# Reading the interface between a minibinder and ribosome-binding factor A

The target was bacterial ribosome-binding factor A: METTRQNKISRLLQKELSEIFLLQTKAMPGILISVSAVRISPDMSIARVYLSVFPSEKAEEMVKNINENMKSIRFELGTRVRHQLRIIPELKFFVDDSLDYIEKIDSLLK

The starting design was a minibinder of 71 residues: QSEKEEYERLRKALREILKELDEFPDDEFNLELIKEMARKYEENPESASIEYLKEFIYFALRVIEIAEKNQ

Predicted starting complex, target first:
Amino acid sequence: METTRQNKISRLLQKELSEIFLLQTKAMPGILISVSAVRISPDMSIARVYLSVFPSEKAEEMVKNINENMKSIRFELGTRVRHQLRIIPELKFFVDDSLDYIEKIDSLLK
Amino acid sequence: QSEKEEYERLRKALREILKELDEFPDDEFNLELIKEMARKYEENPESASIEYLKEFIYFALRVIEIAEKNQ
Repeated sequence: METTRQNKISRLLQKELSEIFLLQTKAMPGILISVSAVRISPDMSIARVYLSVFPSEKAEEMVKNINENMKSIRFELGTRVRHQLRIIPELKFFVDDSLDYIEKIDSLLK
Repeated sequence: QSEKEEYERLRKALREILKELDEFPDDEFNLELIKEMARKYEENPESASIEYLKEFIYFALRVIEIAEKNQ
């Protein structure tokens, strides 16, 4: 179970990473990236970042590219949060593949 | 059966998604792009394939779920 501080940091990272990816997706028409979750290790050395990507066929390639550019993303994150965090965790990005929403479309139409 | 009927179902889903997205604060970072795409396809759903629209709708519903959890 994450502590109150870990939860606050997770929400901060989720917010700031979402803004970083928003800027990147404006340069890539037709692609959307959302930060689904951020889970921080207990020692706060690593943050696991789960990304939803539309369209889904682009997800693996996008997440691979994002991981290859982790240091650049972490640097930008650091400039945004350096007054709030003394240590910026390493980032690892994963595809969020919770894709069982077909029945939800039917519920919106009822 | 009819593609026309399926497009109309998807149009209605996009309207509901737009209604739900309007209930979130203006400073939600990904929602503006999703709203723009939802409006575009609600106005002309046949500009995209049925499969593409369903996938977009799945993504938008996931974003809404995450935003509700972060309230």

Let us begin with the site. The target's strands offered hydrophobic L32 and F54 beside small, polar S34, S36 and S52, while a helix near its C terminus presented Y101, I105, L108 and L109. The binder's third helix spanned both surfaces. Its first helix reached the terminal helix, and its second helix and the preceding loop lay by target S18, L22 and L32.

All the structures and binding changes here were computed, and none was measured. A script made each mutant from the best design so far, which we will call the template. Mutations always refer to the binder.

## The loop and the edge of the sheet

The first mutant was N30->F + Y41->F. Binder N30, in the loop, had hydrogen-bonded to the backbone of target I33, while Y41, in helix 2, had no lasting contact. The mutant scored above the starting design and became the template. The new F30 lay against target L22, I33 and S34, and F41 still had no steady partner. Removing a polar amide from this partly hydrophobic spot may have helped, though neither mutation was tested alone.

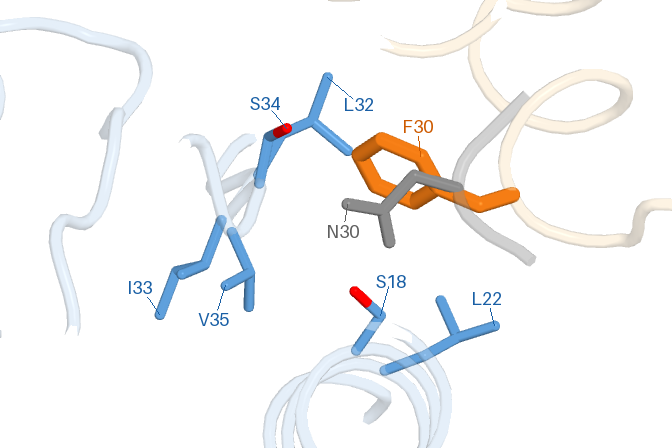
N30->F near target L22, I33 and S34, with the old side chain gray, the new one orange and target residues blue. Dashes in these pictures mark polar contacts in a single prediction; some don't hold up in repeat predictions, and the text doesn't count them.

Next came Y52->R + E55->R, in helix 3. Both old residues touched target F54, and E55 also hydrogen-bonded to the backbone and side chain of target S56. Predicted affinity decreased. R52 stayed on the target's ring, but R55 only grazed the site, and the hydrogen bonds vanished. That spot probably needed an acceptor, a role arginine's side chain cannot fill.

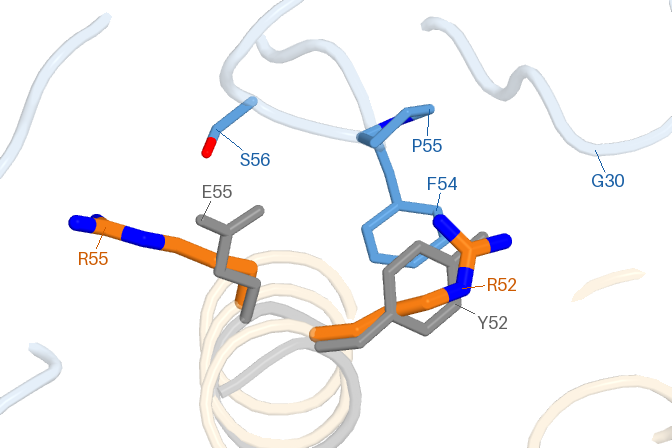
Y52->R + E55->R beside target F54, P55 and S56.

K54->L + E55->M + I66->A replaced a lysine that brushed target I105, the glutamate bonded to target S56, and an isoleucine resting on target S36. This was a far poorer predicted binder, with no reliable placement on the target. Methionine could not have reproduced the carboxylate's bonds, and alanine offered less surface, but both explanations were conjecture.

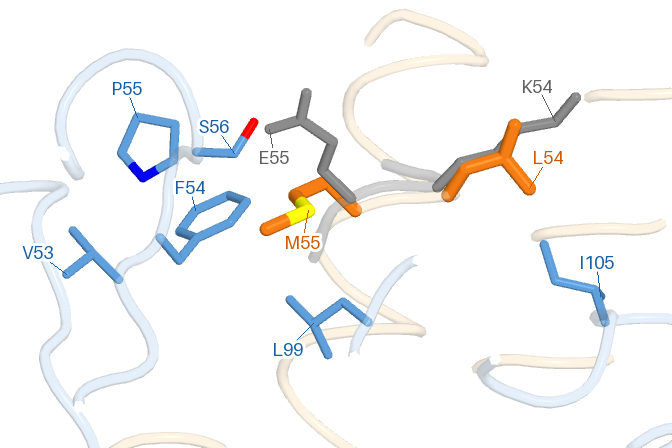
K54->L + E55->M laid onto the template's pose, near target F54, S56 and I105.

## The face of the sheet

In F29->L + E55->Y + F59->T, position 55 changed along with two phenylalanines. Binder F29 touched target L22, and F59 spread across target L32, S34, S52, V53 and F54. The mutant scored below the template. The binder shifted, bringing L29 to target E19 and Y55 to target F54, L99 and I102, while T59 kept only target S34. The new contacts apparently did not repay the lost sheet coverage and hydrogen bonds.

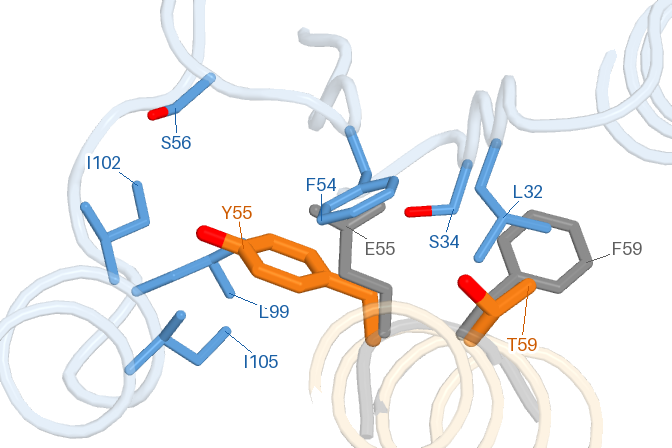
E55->Y + F59->T near target S34, F54, L99 and I102, with the old binder laid onto the new pose.

Now consider I17->F + I34->Y + R62->Y. Binder I17, in helix 1, leaned on target L108, I34 skimmed target L32 from helix 2, and R62 formed a salt bridge with target D96. The result was a poorer predicted binder. F17 lost steady contact, Y34 settled on target L32, and Y62 touched target S36 and hydrogen-bonded to D96. Trading a charge pair for a neutral bond may have cost something, as may the loosened grip on target L108.

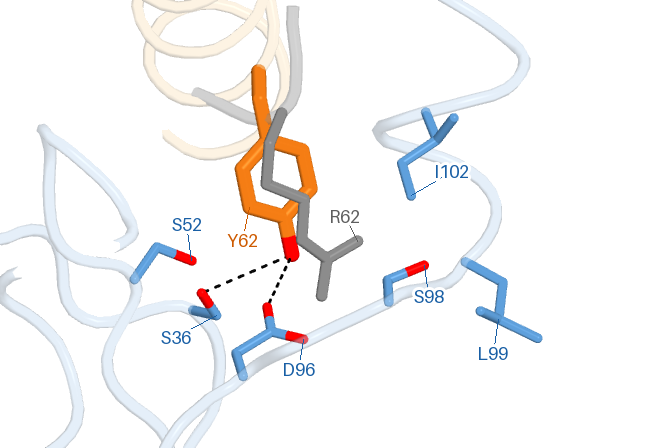
R62->Y among target S36, S52 and D96.

## Helix 3 and the target's terminal helix

Y52->T + K54->L removed the tyrosine against target F54 and the lysine at the fringe of target I105. Predicted affinity went down. Both replacements kept those same contacts, so the local picture did not explain the decline. Elsewhere, binder I17 came away from target L108.

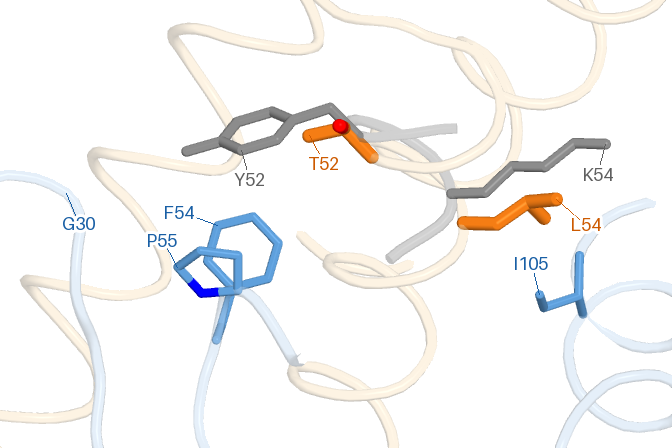
Y52->T + K54->L with target F54 and I105.

With Y58->K + N70->W, the old tyrosine lay on target I105, and the asparagine just reached target R11 and Q14. The template scored above this mutant. K58 still touched target I105, while W70 lay against R11 and Q14 and bonded to R11 through its backbone. A charge beside the hydrophobic isoleucine was a plausible liability, and the salt bridge from binder R9 to target D106 also disappeared.

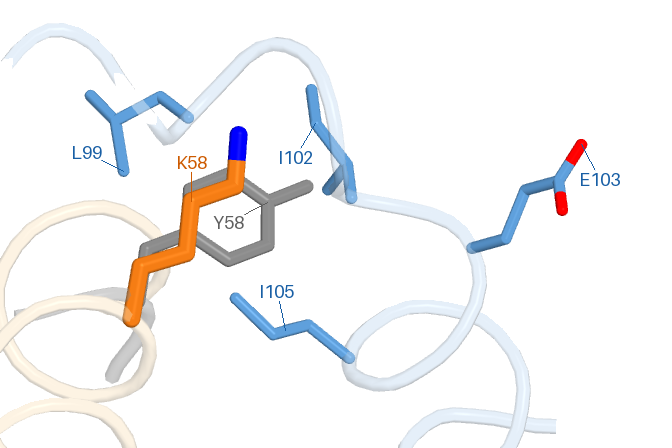
Y58->K near target I102, E103 and I105.

Y52->F + L61->A took the hydroxyl off the ring touching target F54 and shortened a leucine that grazed target L108. It gave a poorer predicted binder. F52 held its contact and A61 met target I105, but binder R9 lost its salt bridge and F30 left target I33. Small adjustments across the interface may have mattered more than either local change.

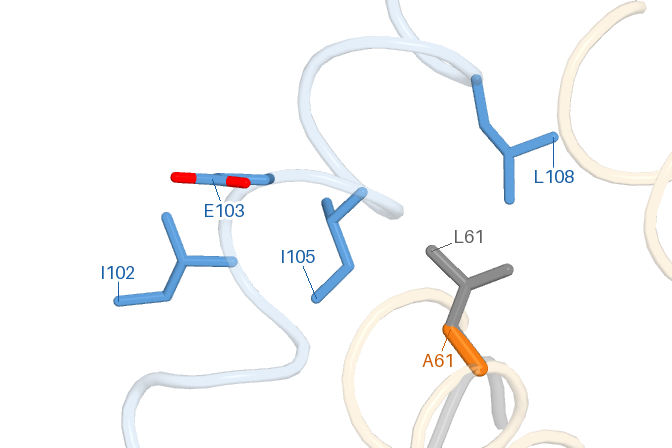
L61->A beside target I105 and L108.

## Around target L32, F54 and S56

L33->V + M37->Y + N70->T altered two helix 2 residues resting on target L32, plus the asparagine near target R11 and Q14. Predicted affinity was essentially unchanged, and the template was kept. V33 made only glancing contact and T70 had no steady partner, whereas Y37 covered target G30 and L32 and hydrogen-bonded to the G30 backbone. Gains and losses may have cancelled.

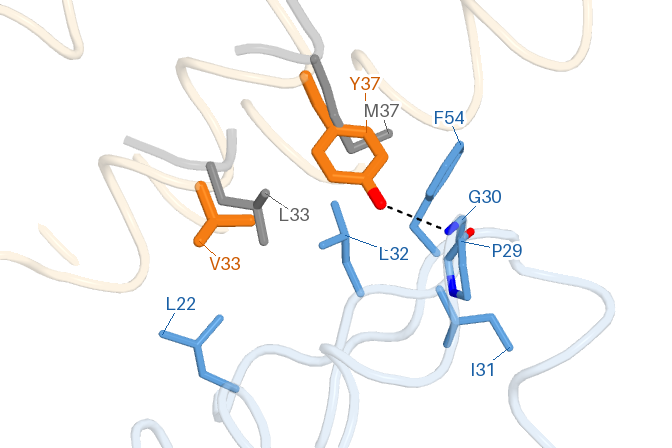
L33->V + M37->Y around target L22, G30 and L32.

I34->V + F59->L + R62->Y changed the light contact with target L32, the ring across the sheet and the salt bridge to target D96. The mutant scored far below the template, and no dependable pose emerged. Because Y62 had appeared in a milder setback, suspicion fell on losing the broad F59 ring along with the charge pair.

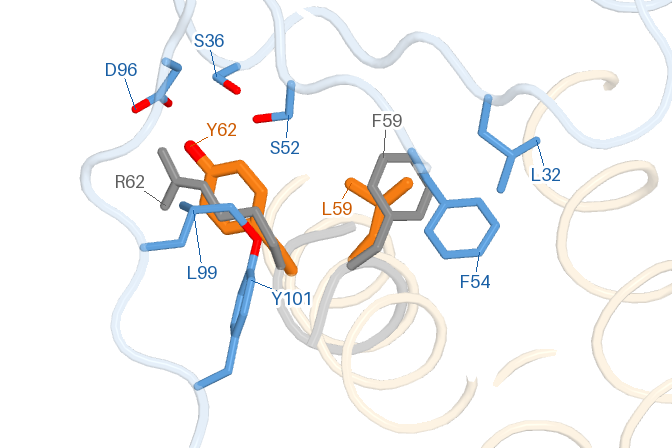
F59->L + R62->Y with target L32, S52, F54 and D96.

Then came E16->D + I17->V + E55->H. The first two residues had touched target L108, and the third had held target S56. Predicted affinity decreased sharply, leaving no trustworthy contacts to inspect. Shortening the helix 1 side chains while removing the carboxylate at 55 could have weakened separate parts of the interface at once.

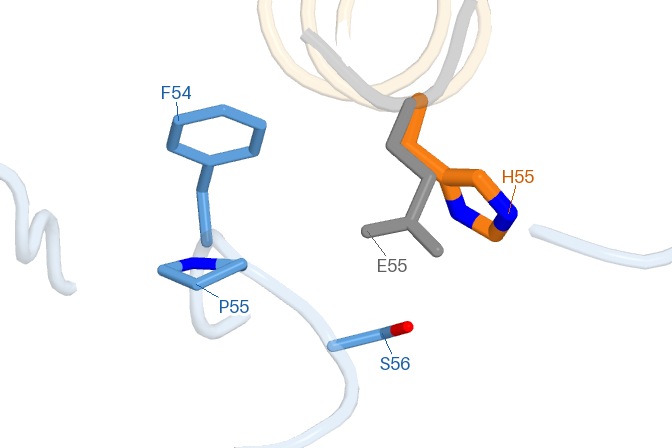
E55->H superimposed on the template's pose, beside target F54, P55 and S56.

## The middle of helix 3

E55->D + L61->P shortened the acid bonded to target S56 and replaced the leucine skimming target L108. This mutant scored below the template. D55 preserved the hydrogen bonds, and P61 met target Y101 and I105, with a backbone bond to Y101. Helix 1, however, lost contacts with target D106 and L108. Proline, which tends to distort helices, was the likelier culprit.

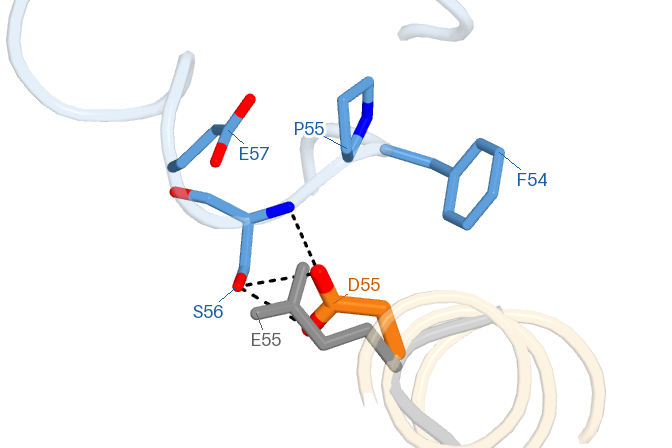
E55->D next to target F54, P55, S56 and E57.

L33->V + Y58->L put smaller hydrophobic residues where the template touched target L32 and I105, respectively. It scored about level with the template and was not carried forward. V33 scarcely reached target L32, but L58 nestled against target Y101, K104 and I105. Position 58 seemed able to manage without a ring if it stayed hydrophobic.

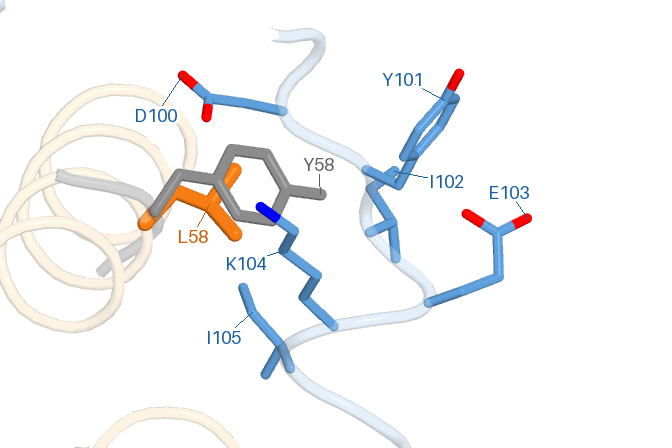
Y58->L by target Y101, K104 and I105.

In I17->N + K54->R + F59->M, the old residues had rested on target L108, brushed target I105 and covered the sheet, in that order. A much poorer predicted binder resulted, and its position on the target was uncertain. Flexible methionine may have been a weak substitute for a flat ring, although polar asparagine at 17 could have shared the blame.

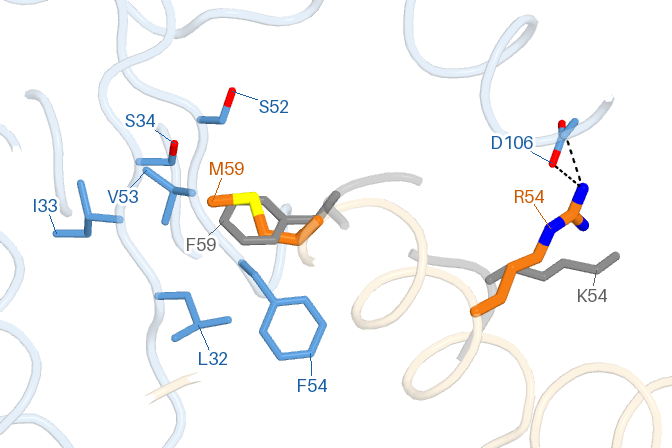
K54->R + F59->M with target L32, S52, F54 and D106.

I57->V + F59->E trimmed an isoleucine on target I105 and put an acid in place of the ring on the sheet. Predicted affinity fell steeply. V57 retained its contact, and E59 touched target L32, S52 and F54 while hydrogen-bonding to S34 and S52. Those bonds probably could not pay for stripping water from a charge among hydrophobic neighbors.

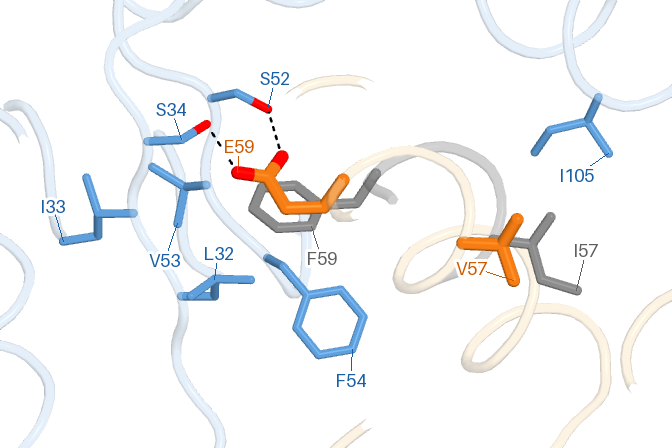
I57->V + F59->E near target S34, S52, F54 and I105.

## The rim of the sheet and the loop

E55->D was then made alone, at the glutamate that touched target F54 and bonded to S56. Predicted affinity increased, and this mutant became the template. D55 kept the hydrogen bonds and added packing against target P55 and S56. The shorter, less flexible acid presumably fitted more snugly. This also pointed to proline as the problem in the earlier pairing.

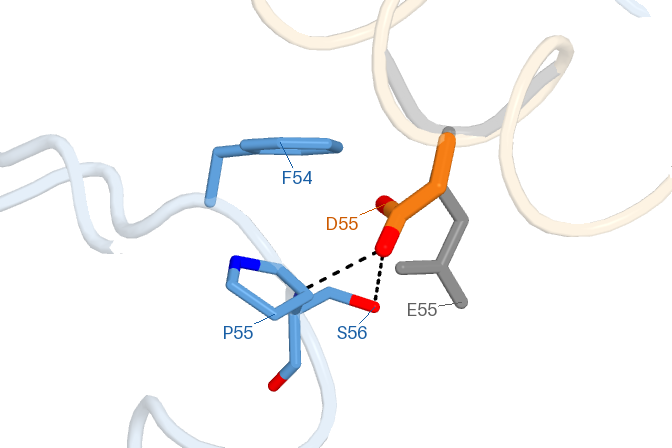
E55->D alongside target F54, P55 and S56.

On that template came A13->V + F30->G + Y52->T. Binder A13 had grazed target L109, F30 had lain on target I33 and S34, and Y52 had touched target F54. The mutant was a better predicted binder, and all three mutations were kept. V13 had no stable contact, G30 lightly touched target S18 and L22, and T52 stayed on target F54. Nearby, binder F29 gained target Q14, and L33 gained target L22 and K26. Glycine may have let the loop and its neighbors settle, but its contribution was never isolated.

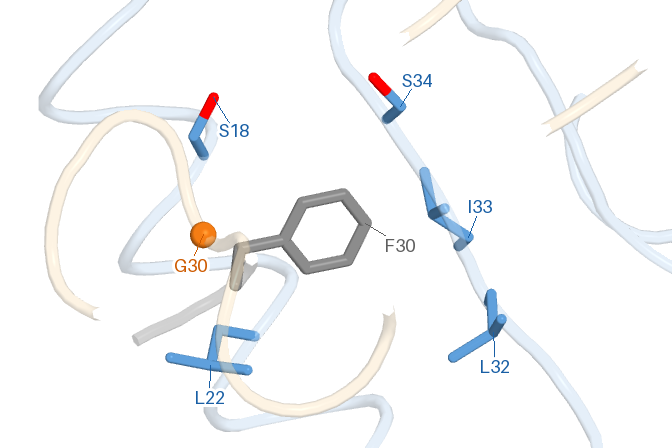
F30->G near target S18, L22, I33 and S34.

## The whole interface

That mutant was the best design overall: QSEKEEYERLRKVLREILKELDEFPDDEFGLELIKEMARKFEENPESASIETLKDFIYFALRVIEIAEKNQ

It carried A13->V + N30->G + Y41->F + Y52->T + E55->D and scored far above the start, with a confidently predicted interface.

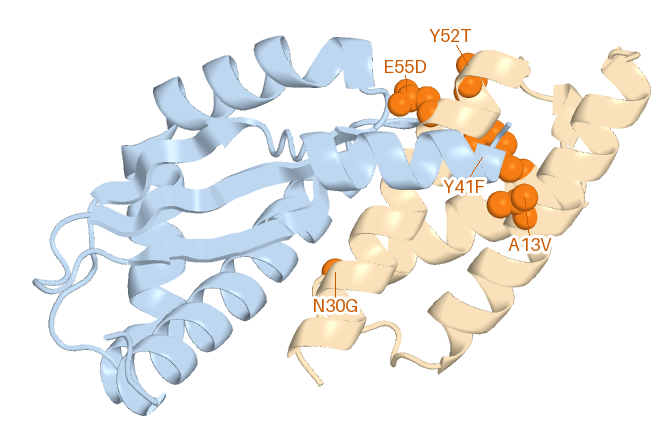
The final complex, with the target pale blue, the binder pale orange and side chains that differ from the start as orange spheres.

So what did this target want? The predictions favored a hydrophobic cover over target L32 and F54, built from binder F59 with M37 and F56. Beside it they favored a carboxylate at binder position 55 to hold target S56, with aspartate preferred, the only gain traced to a single mutation. The best design also kept R62 paired with target D96, and Y58 and L61 against the terminal helix. There was more freedom at binder positions 30, where both phenylalanine and glycine appeared in improved designs, and 52, where every residue tried still reached target F54.

As for what to avoid, every mutant that replaced binder F59 or R62, or removed the acid at 55, scored lower. So did those with a substitute for I17, a lysine at 58 or a proline within helix 3. Each of these came with other mutations, so the firmest warnings were the most often repeated: the predictions favored keeping the ring at 59 and an acid at 55.